Researcher: The target is acyl-CoA thioester hydrolase from Leptospira: MGAVLKKSEFDFSYTFRVRYAECDAQGIVFNANYLTYFDVGITEYFRAHGLPYGESSERLGLDFHVIHCSIDFKSPARFDEEVSVYVRGGFSGVKIFWDLAVYREETPLCSASLVYACVEIPGGGLKRIPPEVARTLGLNER

The starting antibody Fv is: VH: QVQLVQSGAEVKKPGASVKVSCKAFGYDITEYRMHWVRQAPGQGLEWVGWIFFGSGKTNYAQKFQGRVTMTRDTSISTAYMELSRLRSDDTAVYYCARTARYGTAFAIWGQGTMVTVSS VL: DIQMTQSPSSVSASVGDRVTIACRASESVLLLLNWYQQRPGKAPQLLIYAIDYLQSGVPSRFSGSGSGTDFTLTINSLQPEDFATYYCQQSEFRSSTFGGGTKLEIK

Predicted complex (target, then binder):
Amino acid sequence: MGAVLKKSEFDFSYTFRVRYAECDAQGIVFNANYLTYFDVGITEYFRAHGLPYGESSERLGLDFHVIHCSIDFKSPARFDEEVSVYVRGGFSGVKIFWDLAVYREETPLCSASLVYACVEIPGGGLKRIPPEVARTLGLNER
Amino acid sequence: QVQLVQSGAEVKKPGASVKVSCKAFGYDITEYRMHWVRQAPGQGLEWVGWIFFGSGKTNYAQKFQGRVTMTRDTSISTAYMELSRLRSDDTAVYYCARTARYGTAFAIWGQGTMVTVSS
Amino acid sequence: DIQMTQSPSSVSASVGDRVTIACRASESVLLLLNWYQQRPGKAPQLLIYAIDYLQSGVPSRFSGSGSGTDFTLTINSLQPEDFATYYCQQSEFRSSTFGGGTKLEIK
């Protein structure tokens, strides 16, 4: 059971145009490519919060791995349409919990939940989200 | 190219309200927050709050809660800041500002709108 | 709330001098420390972001440094156009705080 997320629940989004290579034989975005869209949205979320992913990982000694995703598809996207990925997050322990919603203008296309696990680099061991990182990324504790 | 153009100076009496506009040019506004910052004569910069164009969500500095309302009209790429129950110490230049492409620094500023509150 | 303390409040200097301005945060601000220049009668302009990155178009005589809670703006070899007020800022995504400003005056 996925929550219905309205635009008003978000304070960040990223807009991009659907490319031909992202569409299937029926002319709509192949469902697996939504995972790429979520990754793009989260990457731009980090950038907008001042922690661009590659540079910040090295400076902080932290990295993140996807450990869970669930997606509810509502309406298709087609080649050359502009779509917006809305992103917000919370955290608990070693995990970041992402809420995502994809829109074409006011039409909801899909919603998703995605979970990151935080790891230490080098070494790869699980690490609790540092409070200053959570604050910087605007993550509410759950 | 990318610029923010604000409405003209205002003179108001105590107790009145003022609404300042900030029109954005040269970028897609729906992904950005518009911040508002004020500066009283001879004083430093004071953050007032922000509005996110994409959803209309706002966040205000605690000092301004209950007196400030930020709105936007995406069809004309314009943000508004309204301050009510004006006092003489609200006399200031009010700036709109937008963050840089990467990070949270205010890279783009409007020219400022002088609001004078006097009897 | 994070408080930003800026010192000195003013400094008098000559063209060619080296000037440093300090900024202290009440809590660690990670990488989100910025500097602005404001000339009289003008809007502030971004000078340095993320502690030490120069904004496009900013001359190399400006530099930022520091970490944690203590930060410095340095101007090497002052030019006539550098006489202005300088502000530090911590900027989180959802909130921001400015320092009190440092007015740089010609001696």

Modeller: Every structure and binding effect here is computed rather than measured.

Researcher: I number each chain sequentially, marking the binder's heavy and light chains H: and L: and leaving target residues unprefixed. Glutamate in place of H:Gly103, asparagine in place of H:Thr104 and glutamine in place of L:Tyr53: good idea or bad?

Modeller: Neither, really. Predicted binding holds steady, and the start remains the current lead. The backbone hydrogen bond from H:Gly103 to Arg47 disappears, and where H:Thr104 rests against His49, asparagine only grazes Ala48. New contacts may compensate: L:Leu30 reaches Leu60 and Val133, and L:Arg94 bonds to Asn140.

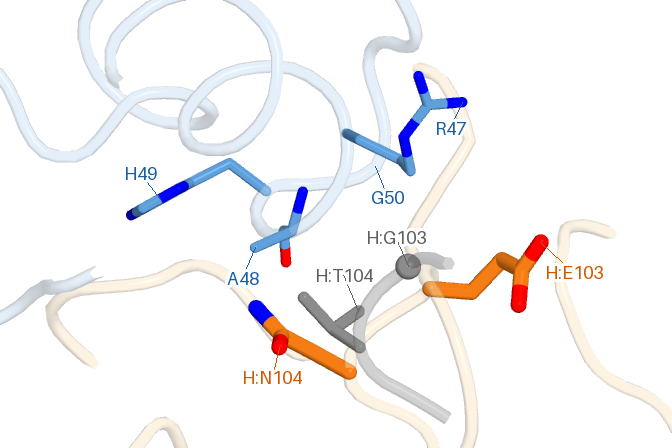
Glutamate in place of H:Gly103 and asparagine in place of H:Thr104 near Arg47 and His49, with old side chains gray, new ones orange and target residues blue. Dashes in these pictures mark polar contacts in a single prediction; only those that persist from model to model count as bonds in the text.

Researcher: What is the binding consequence of lysine in place of L:Arg94?

Modeller: None, as predicted, so the lead stands. Arginine forms a salt bridge with Asp11 and lies against Gly138, bonding to its backbone. Lysine keeps the positive charge but trades those contacts for a hydrogen bond to Asn140, while L:Leu30 picks up Val133.

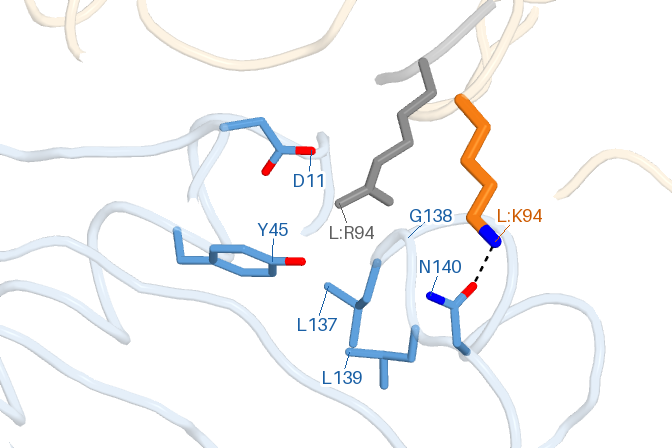
Lysine in place of L:Arg94, with Asp11, Gly138 and Asn140.

Researcher: Is complex formation favoured or disfavoured by asparagine in place of L:Arg94?

Modeller: Disfavoured in the prediction, so arginine stays. No reliable pose emerges to show the contacts. Since lysine is tolerated, this position probably benefits from length, positive charge or both.

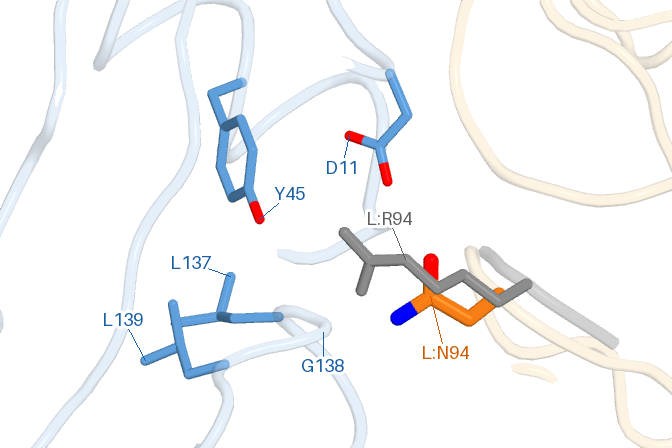
Asparagine in place of L:Arg94, with Asp11 and Gly138.

Researcher: Say whether histidine in place of H:Thr104 raises binding.

Modeller: It doesn't; it lowers predicted binding and is dropped. The binder's placement becomes uncertain. Threonine fits against His49 and asparagine is tolerated in the first step's combination, so a ring may be too bulky here.

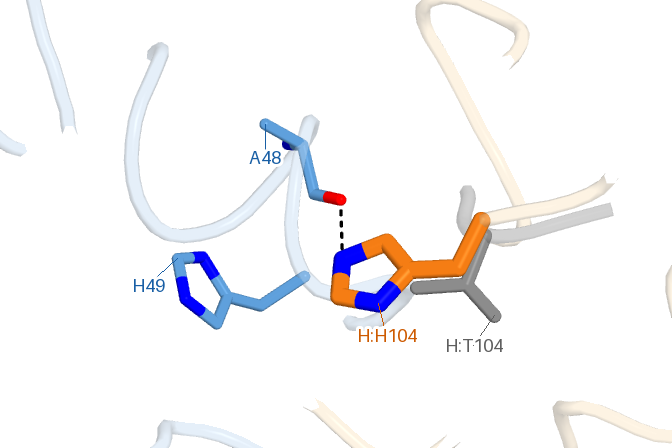
Histidine in place of H:Thr104, with Ala48 and His49.

Researcher: Any binding penalty from asparagine in place of H:Asp28 with arginine in place of L:Leu31?

Modeller: None; it's a predicted bonus, and both mutations enter the current lead. The contacts don't explain it. Neither residue at H:28 steadily touches the target. L:Arg31 lies against Arg59 as leucine does, but brings two positive charges together, which is normally unfavourable.

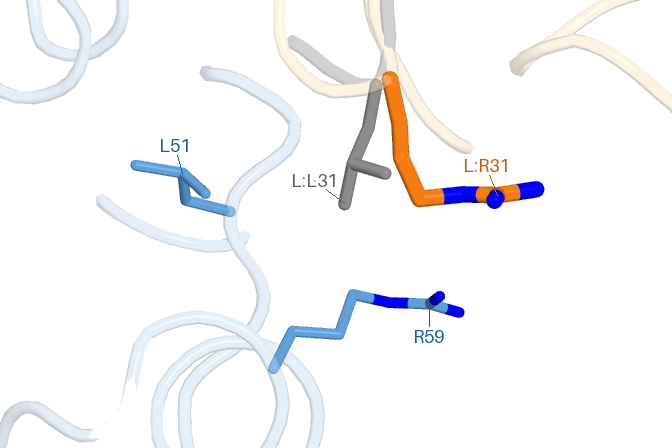
Arginine in place of L:Leu31, with Leu51 and Arg59.

Researcher: Does arginine in place of L:Leu30 reduce the binder's hold on the target?

Modeller: Yes, the modelled hold is greatly reduced, so leucine stays. It nestles against Glu132 and Thr136 on a target helix, whereas the variant finds no dependable pose. Despite the nearby glutamate, this spot seems to need a hydrophobic side chain.

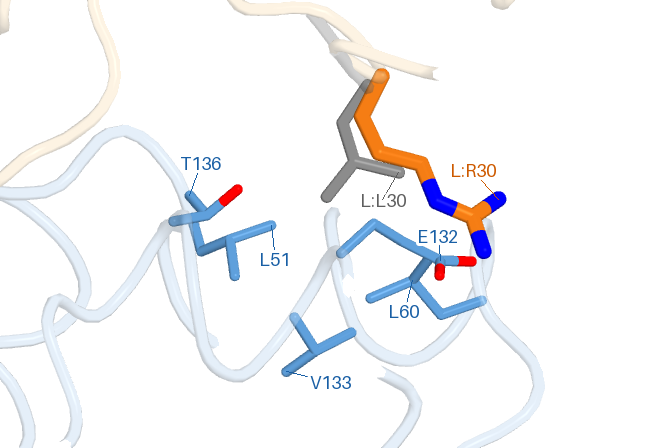
Arginine in place of L:Leu30, laid onto the earlier design's pose, with Leu51, Glu132 and Thr136.

Researcher: Threonine in place of H:Arg33: good idea or bad?

Modeller: Bad idea; predicted binding drops, and the lead is unchanged. Arginine hydrogen-bonds to the backbone of Asp11. With threonine the binder shifts: that residue touches and bonds to Arg59 instead, and L:Leu30 leaves Thr136. Arginine's long reach may help fix the binder's orientation.

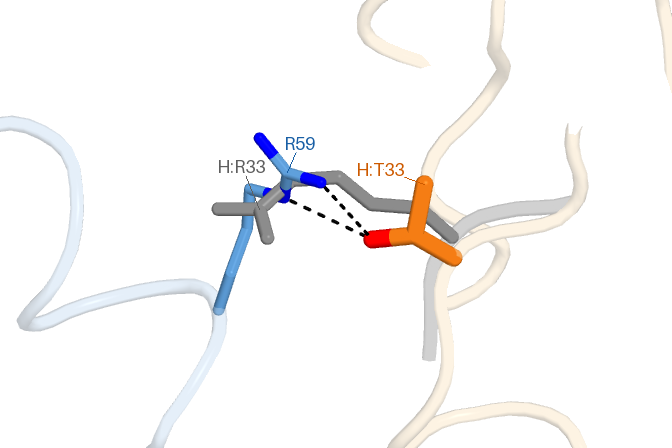
Threonine in place of H:Arg33 beside Arg59, with the old binder laid onto the new pose.

Researcher: Sum up the effect of asparagine in place of H:Ser55, serine in place of L:Glu92 and threonine in place of L:Arg94.

Modeller: A steep decline in predicted binding, so none is kept. H:Asn55 retains serine's bond to the Phe10 backbone and swaps packing against Lys7 and Ser8 for a bond to the Lys7 backbone. Both shortened light-chain residues disengage, giving up the L:Glu92 salt bridge to Arg135 and the L:Arg94 contact with Gly138. These losses plausibly outweigh a new salt bridge from H:Arg33 to Asp11, though no mutation is isolated.

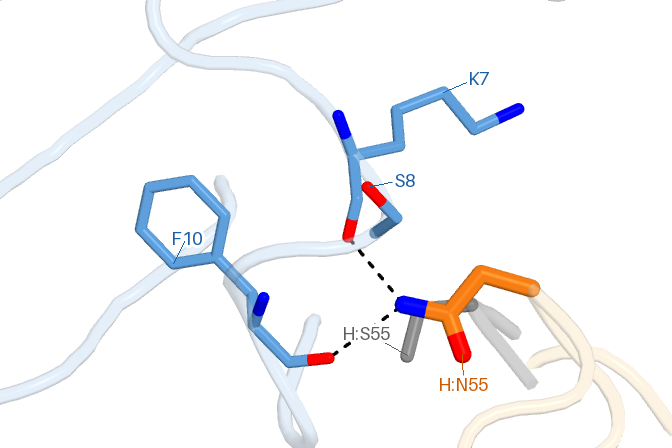
Asparagine in place of H:Ser55, with Lys7, Ser8 and Phe10.

Researcher: Is the complex favoured or disfavoured by asparagine in place of H:Ser55, proline in place of H:Thr104 and asparagine in place of L:Phe93?

Modeller: Strongly disfavoured, as computed, and the lead stands. There, H:Thr104 and L:Phe93 both touch His49, and the ring also meets Asp11 and Gly138. Losing that aromatic surface could hurt, as could constraining a loop with proline or altering H:Ser55, but without a trustworthy pose the cause stays open.

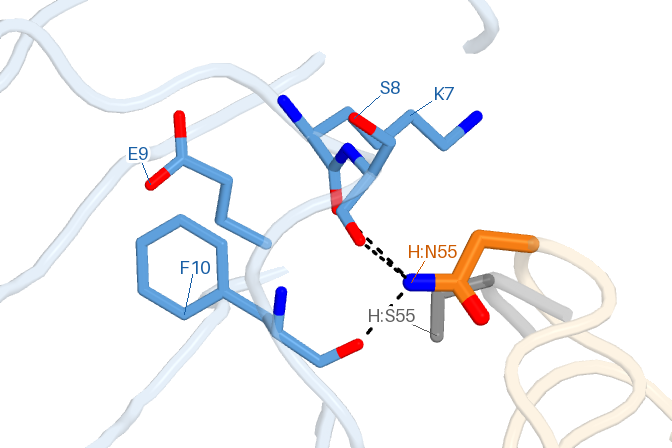
Asparagine in place of H:Ser55, with the stretch from Lys7 to Phe10.

Researcher: Say whether tyrosine in place of both H:Phe52 and L:Leu32 raises binding.

Modeller: It doesn't; predicted binding falls sharply, and neither is kept. H:Phe52 is surrounded by Phe10, Asp11, Phe12, Ser13 and Tyr86, while L:Leu32 sits against Gly50 and Thr136. Either site may lack room for tyrosine, though the variant's pose is too uncertain to tell.

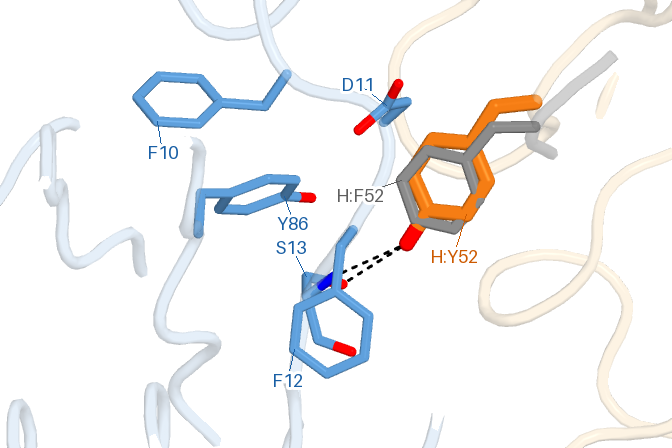
Tyrosine in place of H:Phe52, with Phe10, Phe12 and Tyr86.

Researcher: Any penalty from aspartate in place of H:Glu31, leucine in place of L:Arg31 and asparagine in place of L:Leu32?

Modeller: None; predicted binding improves, and all three join the current lead. H:Glu31 bonds only to the Thr15 backbone. The shorter aspartate keeps that bond, adds others to Ser13 and Thr15, and settles along their strand. Restored L:Leu31 touches Arg59 without the like charge, and L:Asn32 exchanges leucine's packing for a bond to the His49 backbone. Elsewhere, H:Arg33 takes over the Asp11 salt bridge from H:Lys57, and L:Glu92 bonds to Thr136. Any of these changes could contribute.

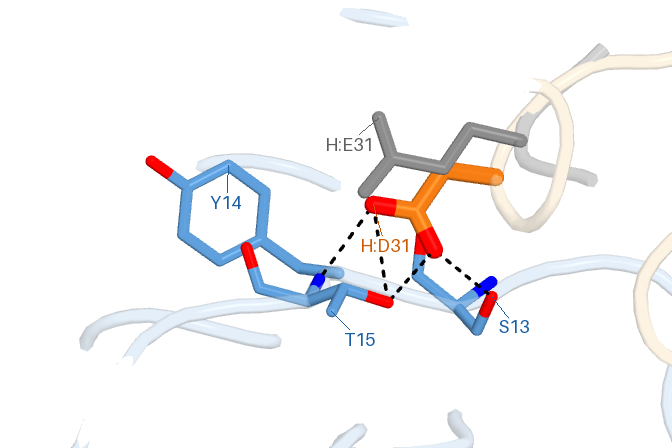
Aspartate in place of H:Glu31, with Ser13, Tyr14 and Thr15.

Researcher: Does the hold weaken with asparagine in place of both H:Asp31 and H:Ser55, plus glycine in place of L:Leu30?

Modeller: Yes, the expected hold is reduced, so the lead stands. L:Leu30 fills a patch formed by Leu51, Glu132, Val133 and Thr136, whereas glycine, lacking a side chain, merely skims the helix. H:Asn31 loses Ser13 and the bond to the Thr15 side chain. H:Asn55 again bonds to the Lys7 and Phe10 backbones, but H:Phe52 slips off Phe10 and Tyr86, and H:Arg33 loses its salt bridge. The cost may be shared.

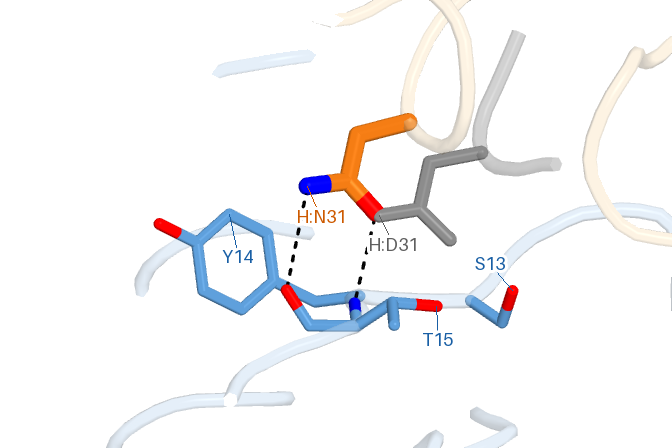
Asparagine in place of H:Asp31, with Ser13, Tyr14 and Thr15.

Researcher: Leucine in place of H:Arg33, with aspartate in place of both L:Ser28 and L:Leu30: good idea or bad?

Modeller: Bad idea; computed binding plunges, with no settled pose, and all are dropped. Leucine cannot reproduce arginine's polar bonds to Asp11, and L:Asp30 would bring negative charge to a largely hydrophobic patch beside Glu132. L:Ser28 bonds to Arg135 through its own backbone, so that mutation's role is less clear.

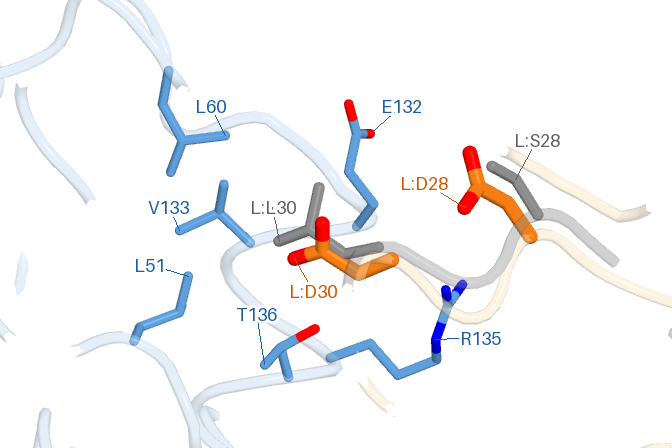
Aspartate in place of L:Ser28 and L:Leu30, laid onto the earlier design's pose, with Glu132, Arg135 and Thr136.

Researcher: What follows from lysine in place of L:Tyr53?

Modeller: Improvement, in predicted binding, making this the current lead. Tyrosine only brushes Glu55 and Arg59, while lysine forms a salt bridge with Glu55. Glutamine makes no lasting contact here in the first step, which suggests the charge matters. H:Lys57 also regains its bridge to Asp11, and L:Phe93 moves from His49 to Arg135.

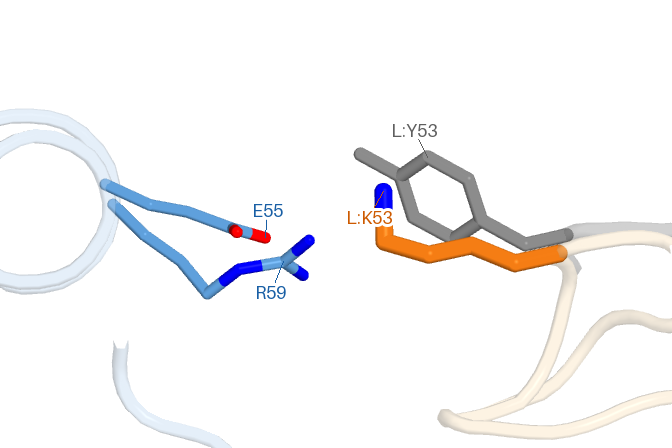
Lysine in place of L:Tyr53, with Glu55 and Arg59.

Researcher: Which design is best overall?

Modeller: This lead, carrying H:Asn28, H:Asp31, L:Asn32 and L:Lys53. It has a confidently modelled interface and is predicted to bind far better than the start: VH: QVQLVQSGAEVKKPGASVKVSCKAFGYNITDYRMHWVRQAPGQGLEWVGWIFFGSGKTNYAQKFQGRVTMTRDTSISTAYMELSRLRSDDTAVYYCARTARYGTAFAIWGQGTMVTVSS VL: DIQMTQSPSSVSASVGDRVTIACRASESVLLNLNWYQQRPGKAPQLLIYAIDKLQSGVPSRFSGSGSGTDFTLTINSLQPEDFATYYCQQSEFRSSTFGGGTKLEIK

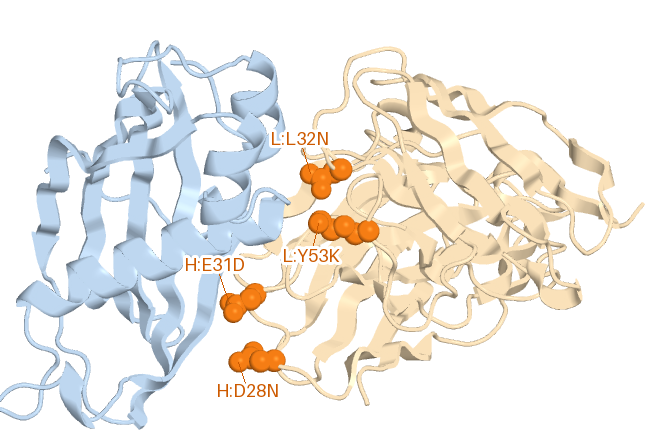
The whole final complex, with the target pale blue, the binder pale orange and side chains that differ from the start as orange spheres.

Researcher: What does this target want from a binder?

Modeller: The predictions favour long, positive side chains facing its acidic residues: H:Arg33, H:Lys57 and L:Arg94 around Asp11, and L:Lys53 opposite Glu55. Lysine also serves at L:94, through a different contact. They favour hydrophobic packing from H:Phe52 by Phe10, Phe12 and Tyr86, and from L:Leu30 among Leu51, Leu60 and Val133. Short hydrogen-bonding residues appear to suit the Ser13 to Thr15 strand (H:Asp31) and the His49 backbone (L:Asn32), although those two arrive together.

They disfavour arginine at L:30, histidine at H:104, and short, neutral residues at H:33 or L:94. On the less direct evidence of combined mutations, they also argue against glycine or aspartate at L:30, tyrosine at H:52 or L:32, asparagine at H:55, and giving up L:Glu92 or L:Phe93 beside Arg135 and Thr136.